The target is a stress-response A/B barrel domain-containing protein from Aspergillus.

Target sequence: MTILHLVLFQFKSEVAPATQQEILQEFLTLPQKCEDALQNLYIRGIRGGVECTPGASSNFTHVFIVEFNSMQQREYYKSVDPVHVDFASRIMPLLRFIKISVFQESKFLGQ

Starting nanobody, numbered sequentially along the chain: AVQLQASGGGFVQPGGSLRLSCAASGFTFSNTSMGWFRQAPGKEREFVSAIRSSGGSTYYADSVKGRFTISRDNSKNTVYLQMNSLRAEDTATYYCAAREITEENRGEFDEPVYWGQGTQVTVSS

Structure prediction before any mutation:
């Protein structure tokens, strides 16, 4: 079961470009760092990018997609995984806007 | 042959305590990470607690923090889950799980884990 954890955000304007790059690089490394409760790697992948639509009216500039094989893995990631919990606690004060949506790939109401 | 024998479940009133044990054999236990998971009827299996092989780092689901304590005794190849201040929502079958960490399997994705037979915990007045 493919679970997608979508993260949209914008950095605060005072966050230096070098700091932004360090954060973005660290985010992309989580699949090789985050272990589940029994020390397995469990993040299928992380992809991301910057909004590239000319004239976009969104408050979000960055989009990341974190892929899991189950909701249990995603809940562990959110609430327990010390690598991710530490990462989240360090970056949240640097964000102006953030939105998270979690969904099962290609599942819609009535499916 | 690898085996995990979970025990210590039972019937208890709300506010009560139970201690679960999981005896492991067929592992190099000092290199083995151990965890407890639970499943209530009609729900998916959920993480409860874990204790890692090296350093003995412990992890807890938010729903059990402050009430449950995981520990290990390497001389007995056993992991324990002390469950205090039990609540009706803790009613479930509790499973222990194990993964032996080797140089060959370190940093691997979705390596199989061994599961014990469950032990029933029922919290009811």
């Amino acid at each position: 079961m493919t679970i997608l954890h979508l993260v949209l955000f914008q950095f605060k304007s005072e966050v230096a470009p070098a700091t932004q790059q360090e954060i973005l690089q660290e985010f992309l490394t989580l699949p090789q760092k985050c272990e589940d409760a029994l020390q397995n790697l469990y993040i299928r992948g992380i992809r991301g990018g910057v909004e590239c639509t000319p004239g976009a009216s969104s408050n979000f500039t960055h989009v990341f997609i974190v892929e899991f094989n189950s909701m249990q893995q995603r809940e562990y990631y959110k609430s327990v995984d010390p690598v991710h919990v530490d990462f989240a606690s360090r970056i949240m004060p640097l964000l102006r806007f953030i939105k998270i949506s979690v969904f099962q790939e290609s599942k819609f109401l009535g499916q | 042959a690898v085996q995990l024998q979970a025990s210590g479940g039972g019937f208890v009133q709300p506010g009560g305590s139970l201690r679960l044990s999981c005896a492991a054999s067929g592992f190099t236990f000092s290199n083995t990470s151990m965890g407890w998971f639970r499943q209530a009827p009609g729900k998916e299996r959920e993480f409860v607690s874990a204790i890692r092989s090296s350093g003995g780092s412990t992890y807890y689901a938010d729903s059990v923090k402050g009430r449950f304590t995981i520990s290990r005794d390497n001389s007995k190849n056993t992991v324990y889950l002390q469950m205090n201040s039990l609540r009706a929502e803790d009613t479930a079958t509790y499973y222990c799980a194990a993964r032996e960490i080797t140089e060959e399997n370190r940093g691997e994705f979705d390596e199989p884990v061994y599961w014990g037979q469950g032990t029933q915990v029922t919290v009811s007045s």

All structures and effects on binding described here are computed predictions, not laboratory measurements.

Per the model, S33Q with R52Y probably impairs recognition of the target severely. In the starting design, the first baseline, Ser33 in CDR1 hydrogen-bonds to target Gln39, and Arg52 in CDR2 forms a salt bridge with target Glu35. The mutant cannot be placed reliably and is dropped. Tyrosine lacks the charge for that bridge, though either substitution could be responsible.

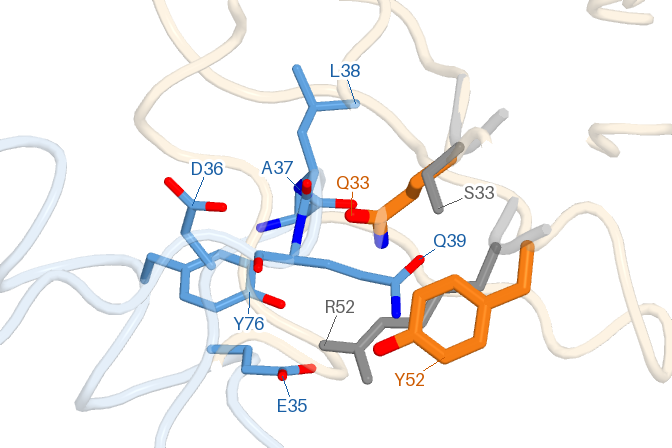
R52Y and S33Q overlaid on the baseline pose, with old side chains gray, new ones orange, and target residues including Glu35 and Gln39 blue. Each close-up shows one of several predicted models, with close polar atoms joined by dashes; a bond that most other predictions lack is treated as absent in the text.

If the binder undergoes R99G, its complex with the target is expected to form far less readily. Arg99 in CDR3 lies against target Leu38 and hydrogen-bonds to target Asn40 and the Gln39 backbone. Glycine has no side chain to do this, which probably explains why no dependable binding mode emerges.

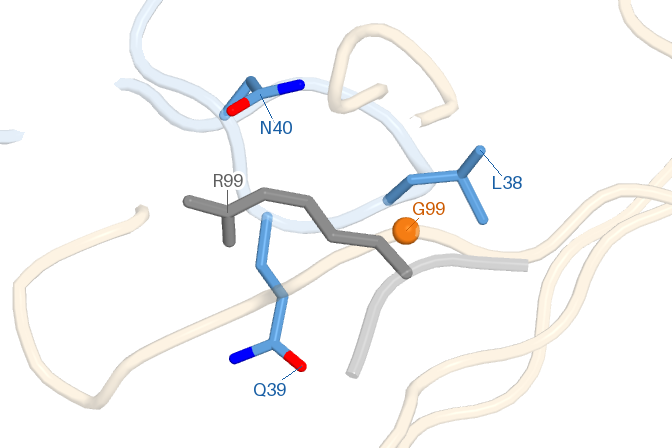
R99G overlaid on the baseline pose, beside target Leu38, Gln39 and Asn40.

The pair S53L and E108F seems, in the prediction, to hurt binding badly. Ser53 in CDR2 only grazes target Gln39, while Glu108 in CDR3 shares a backbone hydrogen bond with target Leu41. The mutant has no convincing placement, and these modest contacts do not explain why.

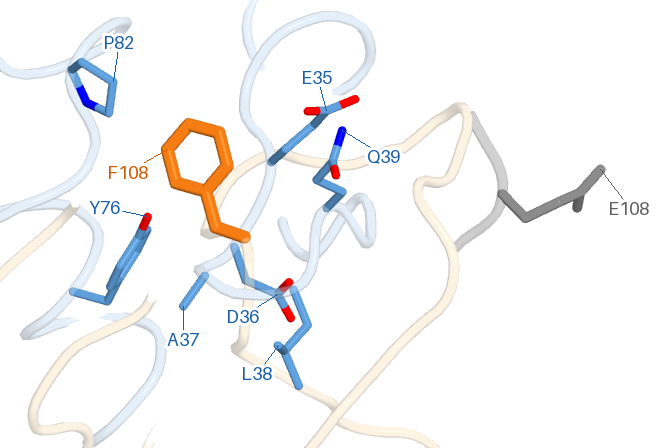
E108F overlaid on the baseline pose, with target Glu35 through Gln39, Tyr76 and Pro82.

E108K leaves the binder's predicted hold on the target tighter than the baseline's. Lys108 keeps the backbone bond to target Leu41 and adds no contact. The charge reversal may suit a target loop carrying the acidic Glu35 and Asp36, but that is an inference. This mutant becomes the baseline.

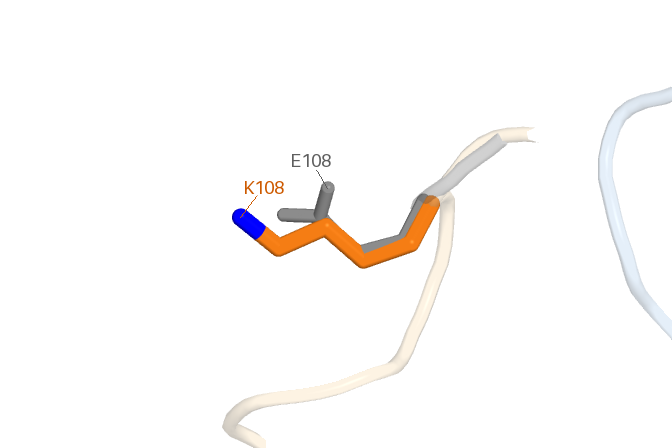
E108K, with no target residue close enough to be drawn.

Introduced into the baseline, S33N and E111G produce a computed gain in binding. Asn33 keeps serine's hydrogen bond to target Gln39 and adds one to the target Leu38 backbone, plausibly because its amide reaches farther. In CDR3, Gly111 retains the main-chain bond to target Asn40. Binder Arg52 and Tyr59 gain contacts with target Ala37, while binder Arg99 and Asp110 lose bonds to the backbones of target Leu38 and Leu41, respectively. Both substitutions are carried forward.

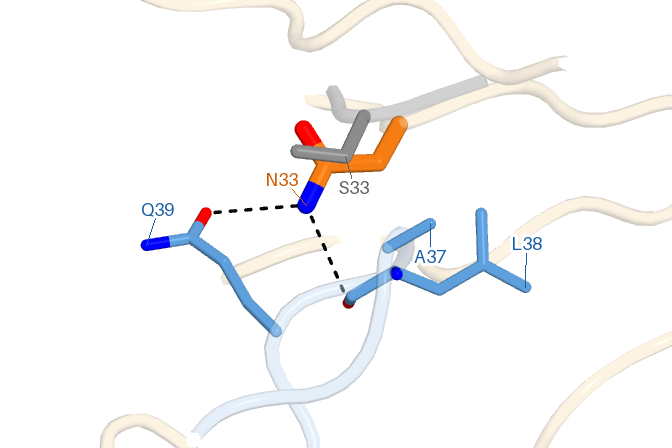
S33N beside target Ala37, Leu38 and Gln39.

According to the model, M34V with P112L probably enhances recognition of the target. CDR1 position 34 only brushes target Leu38 with either side chain, and CDR3 position 112 makes no lasting contact before or after. The backbone bond between binder Asp110 and target Leu41 returns, suggesting an indirect effect on loop shape. Both substitutions join the baseline.

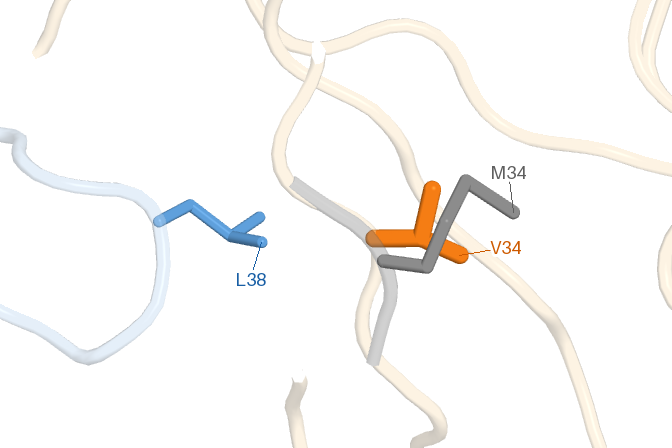
M34V near target Leu38.

With R106S and G107L in CDR3, the complex is predicted to form less readily. Ser106 gives up arginine's faint contact with target Gln39, and Leu107 only skims target Glu35 and Leu41. Binder Asp110 loses its backbone bond to Leu41, so the loop may sit less well. The baseline stands.

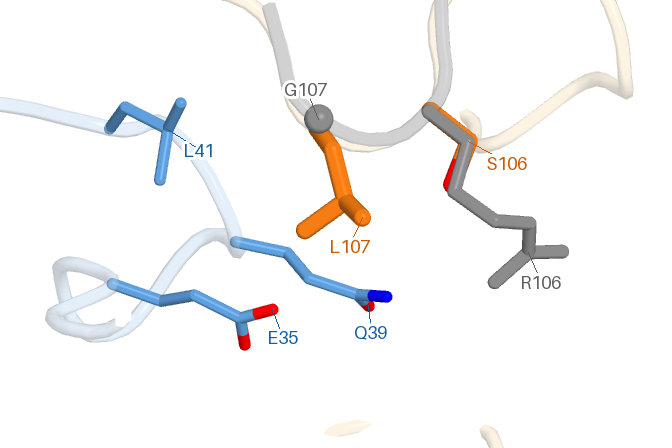
R106S and G107L with target Glu35, Gln39 and Leu41.

Combining I101S and D110S seems to hurt modelled binding. At CDR3 position 101, packing against target Gln39 gives way to a hydrogen bond, while Ser110 keeps the backbone bond to target Leu41. Some packing is gained elsewhere, but binder Tyr59 leaves target Ala37. Losing either isoleucine's nonpolar surface or aspartate's charge could be the cost, and neither substitution is kept.

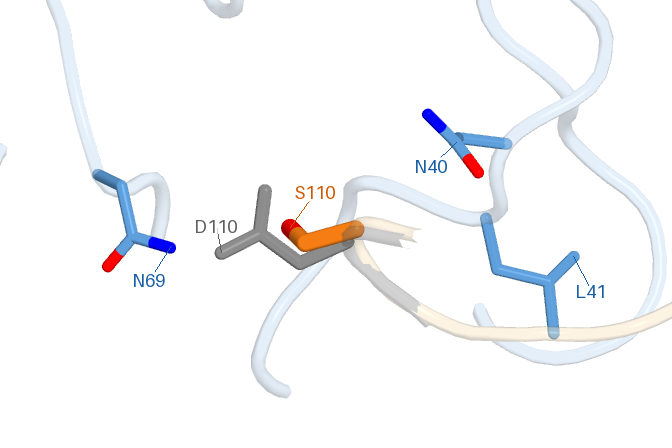
D110S with target Asn40, Leu41 and Asn69.

R99I and V113W leave the predicted hold on the target much looser. In the baseline, binder Arg99 and Val113 both rest against target Leu38, whereas the mutant finds no reliable position. Isoleucine cannot supply arginine's side-chain hydrogen bonds, and tryptophan may be too large for the space beside Leu38.

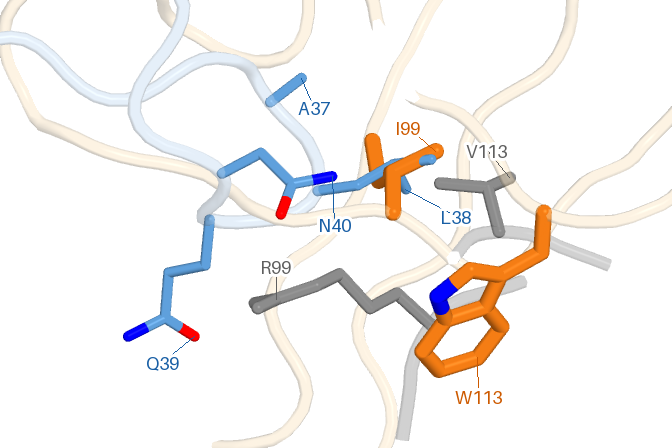
R99I and V113W overlaid on the baseline pose, beside target Ala37 through Asn40.

Added to the baseline, G35D and K108V produce a large loss in predicted binding. Binder Gly35 in CDR1 lies just within reach of target Leu38, and binder Lys108 bonds to target Leu41 through its backbone. No trustworthy complex results. A charged group near the leucine could be unfavorable, as could losing the lysine.

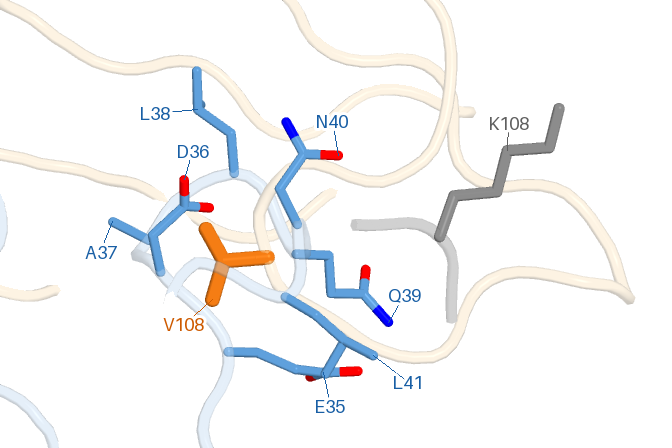
K108V overlaid on the baseline pose, with target Glu35 through Leu41.

Per the model, N33T with G111A probably impairs recognition greatly. Thr33 still hydrogen-bonds to target Gln39 but misses the Leu38 backbone, while Ala111 keeps the main-chain bond to target Asn40. Despite some new packing elsewhere, binder Arg52 loses its bonds to the target backbone at Asp36 and Ala37, and framework Phe47 parts from target Gln72. The short, branched threonine may fit poorly, though alanine could contribute.

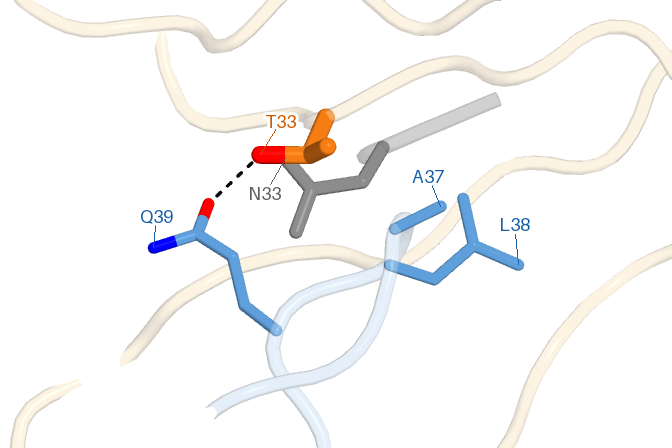
N33T beside target Ala37, Leu38 and Gln39.

If the binder takes on R99S and G111V, the complex is expected to form much less readily. Both positions hydrogen-bond to target Asn40 in the baseline, and the mutant's placement is uncertain. Serine is probably too short to stand in for arginine, and valine may strain the backbone where glycine sat.

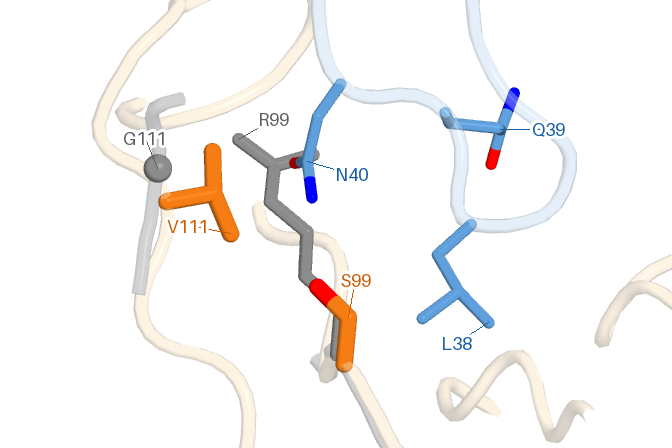
R99S and G111V with target Leu38, Gln39 and Asn40.

The reversion N33S seems to hurt predicted binding greatly. Serine still touches target Leu38 and bonds to target Gln39, but the bond to the Leu38 backbone disappears. So do the contacts of binder Arg52 and Tyr59 with target Ala37, and binder Asp110's bond to target Leu41. This lone substitution shows that Asn33 matters in the baseline, perhaps by seating the target loop for the other contacts.

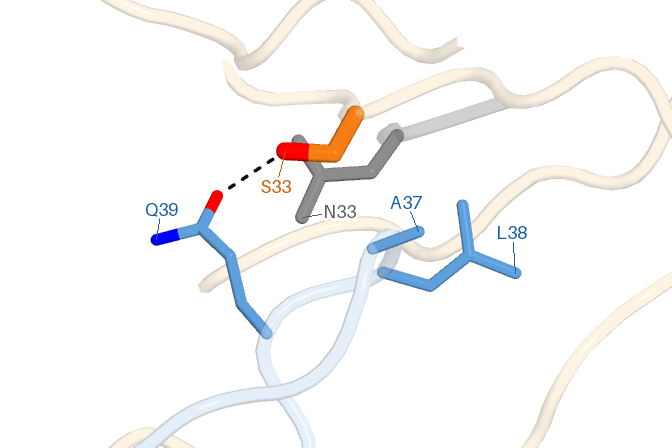
N33S beside target Ala37, Leu38 and Gln39.

F109V with G111E leaves the modelled hold far looser than the baseline's. Phe109 in CDR3 spreads across target Leu41, Tyr42, Ile43 and Arg44, whereas valine reaches only Leu41. Binder Glu111 preserves the main-chain bond to target Asn40. The lost aromatic surface is the likelier cause, although this mutant does not isolate it.

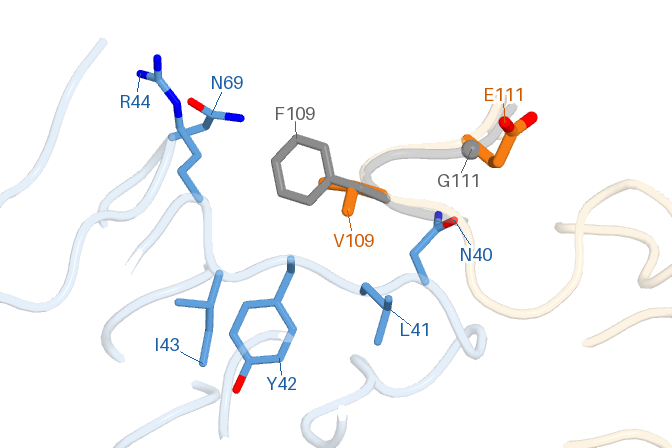
F109V and G111E with target Asn40 through Arg44 and Asn69.

Introduced into the baseline, R106S and K108R produce a computed loss in binding. Arg108 keeps the backbone bond to target Leu41, but Ser106 has no stable contact, and binder Asp110's bond to Leu41 is lost. That bond also disappears in the earlier R106S mutant, hinting that Arg106 supports CDR3 despite its marginal contact with target Gln39.

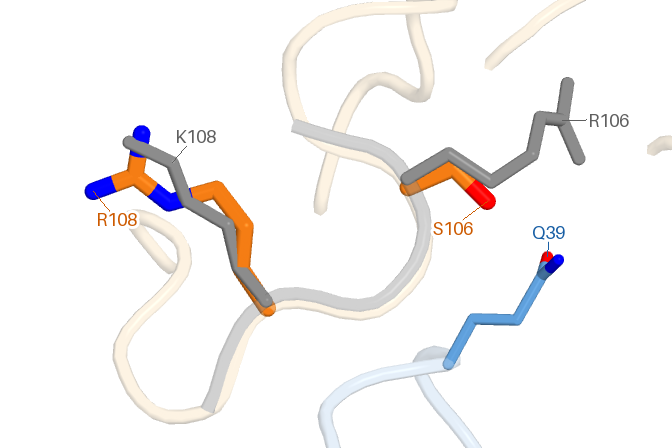
R106S and K108R with target Gln39.

By the model's account, R52N probably impairs recognition severely. Binder Arg52 pairs with target Glu35, bonds to the target backbone at Asp36 and Ala37, and leans on target Gln39. Asparagine sustains none of this, presumably because it lacks both the length and the positive charge.

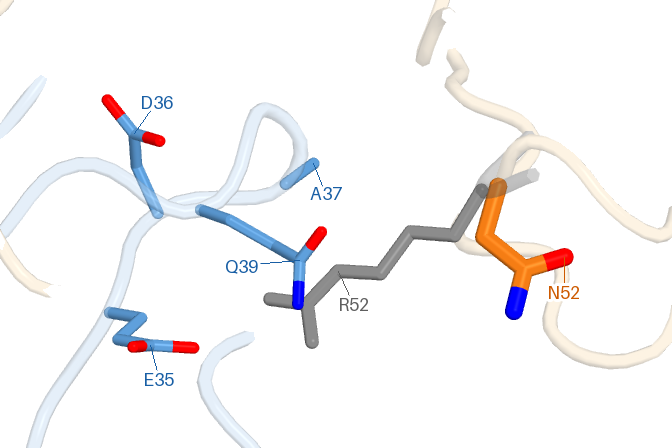
R52N with target Glu35, Asp36, Ala37 and Gln39.

With G35Y and F109W, the complex is predicted to form far less readily. Both substitutions add bulk, one where glycine sits close to target Leu38 and the other where phenylalanine already covers target Leu41 through Arg44. The mutant settles into no credible arrangement, and crowding at either site could be the reason.

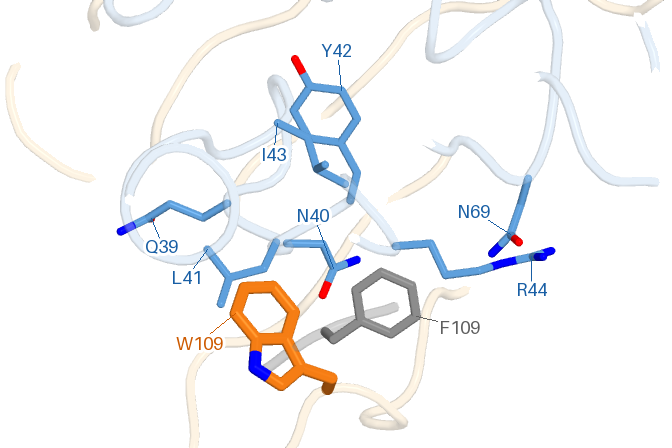
F109W overlaid on the baseline pose, with target Gln39 through Arg44 and Asn69.

Together, R99D and F109G seem to hurt computed binding badly. Aspartate puts a short, acidic group where arginine engaged target Leu38 through Asn40, and glycine removes the ring that covered target Leu41 through Arg44. No reliable complex is found, and either loss might suffice.

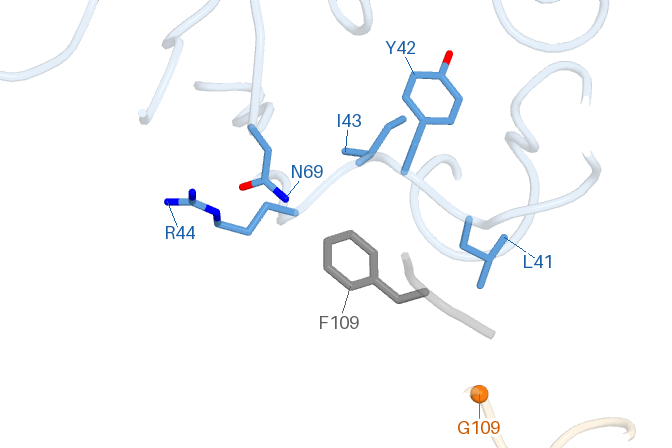
F109G overlaid on the baseline pose, with target Leu41 through Arg44 and Asn69.

The best design overall carries S33N, M34V, E108K, E111G and P112L. It is predicted to bind far better than the starting nanobody, and its interface is modelled with confidence.

Final sequence: AVQLQASGGGFVQPGGSLRLSCAASGFTFSNTNVGWFRQAPGKEREFVSAIRSSGGSTYYADSVKGRFTISRDNSKNTVYLQMNSLRAEDTATYYCAAREITEENRGKFDGLVYWGQGTQVTVSS

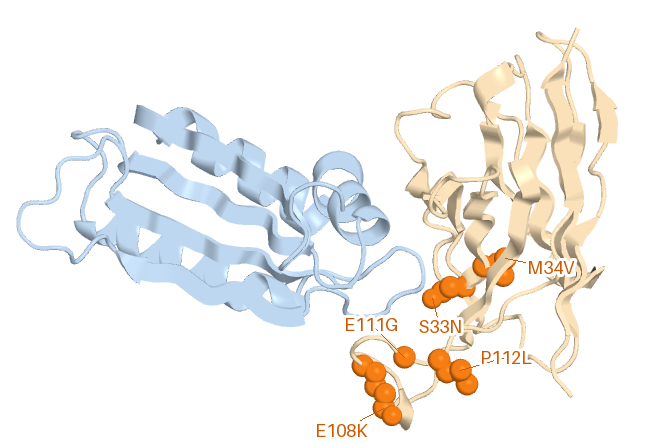
The whole final complex, with the target pale blue, the binder pale orange and side chains that differ from the start as orange spheres.

The predictions favor a binder that follows the target from Glu35 to Arg44, bonding to its backbone as well as its side chains. Single substitutions give the firmest evidence: asparagine at binder position 33 for target Leu38 and Gln39, arginine at 52 for target Glu35 through Ala37, and arginine at 99 for target Leu38 through Asn40. Lysine is preferred to glutamate at 108. Phenylalanine appears to suit 109, though it is only varied alongside other positions. Binder Phe47 and Tyr59, never varied, add aromatic packing against target Ala37 and the helical surface around Val80.

Binder Gly111, Val34 and Leu112 belong to favored pairs without individual proof, and Arg106 may help CDR3 keep its backbone against target Leu41. The predictions argue against serine at binder position 33 and against shortening Arg52 or Arg99. More tentatively, they disfavor resizing Phe109, enlarging Val113, or replacing binder Gly35 with a charged or bulky residue.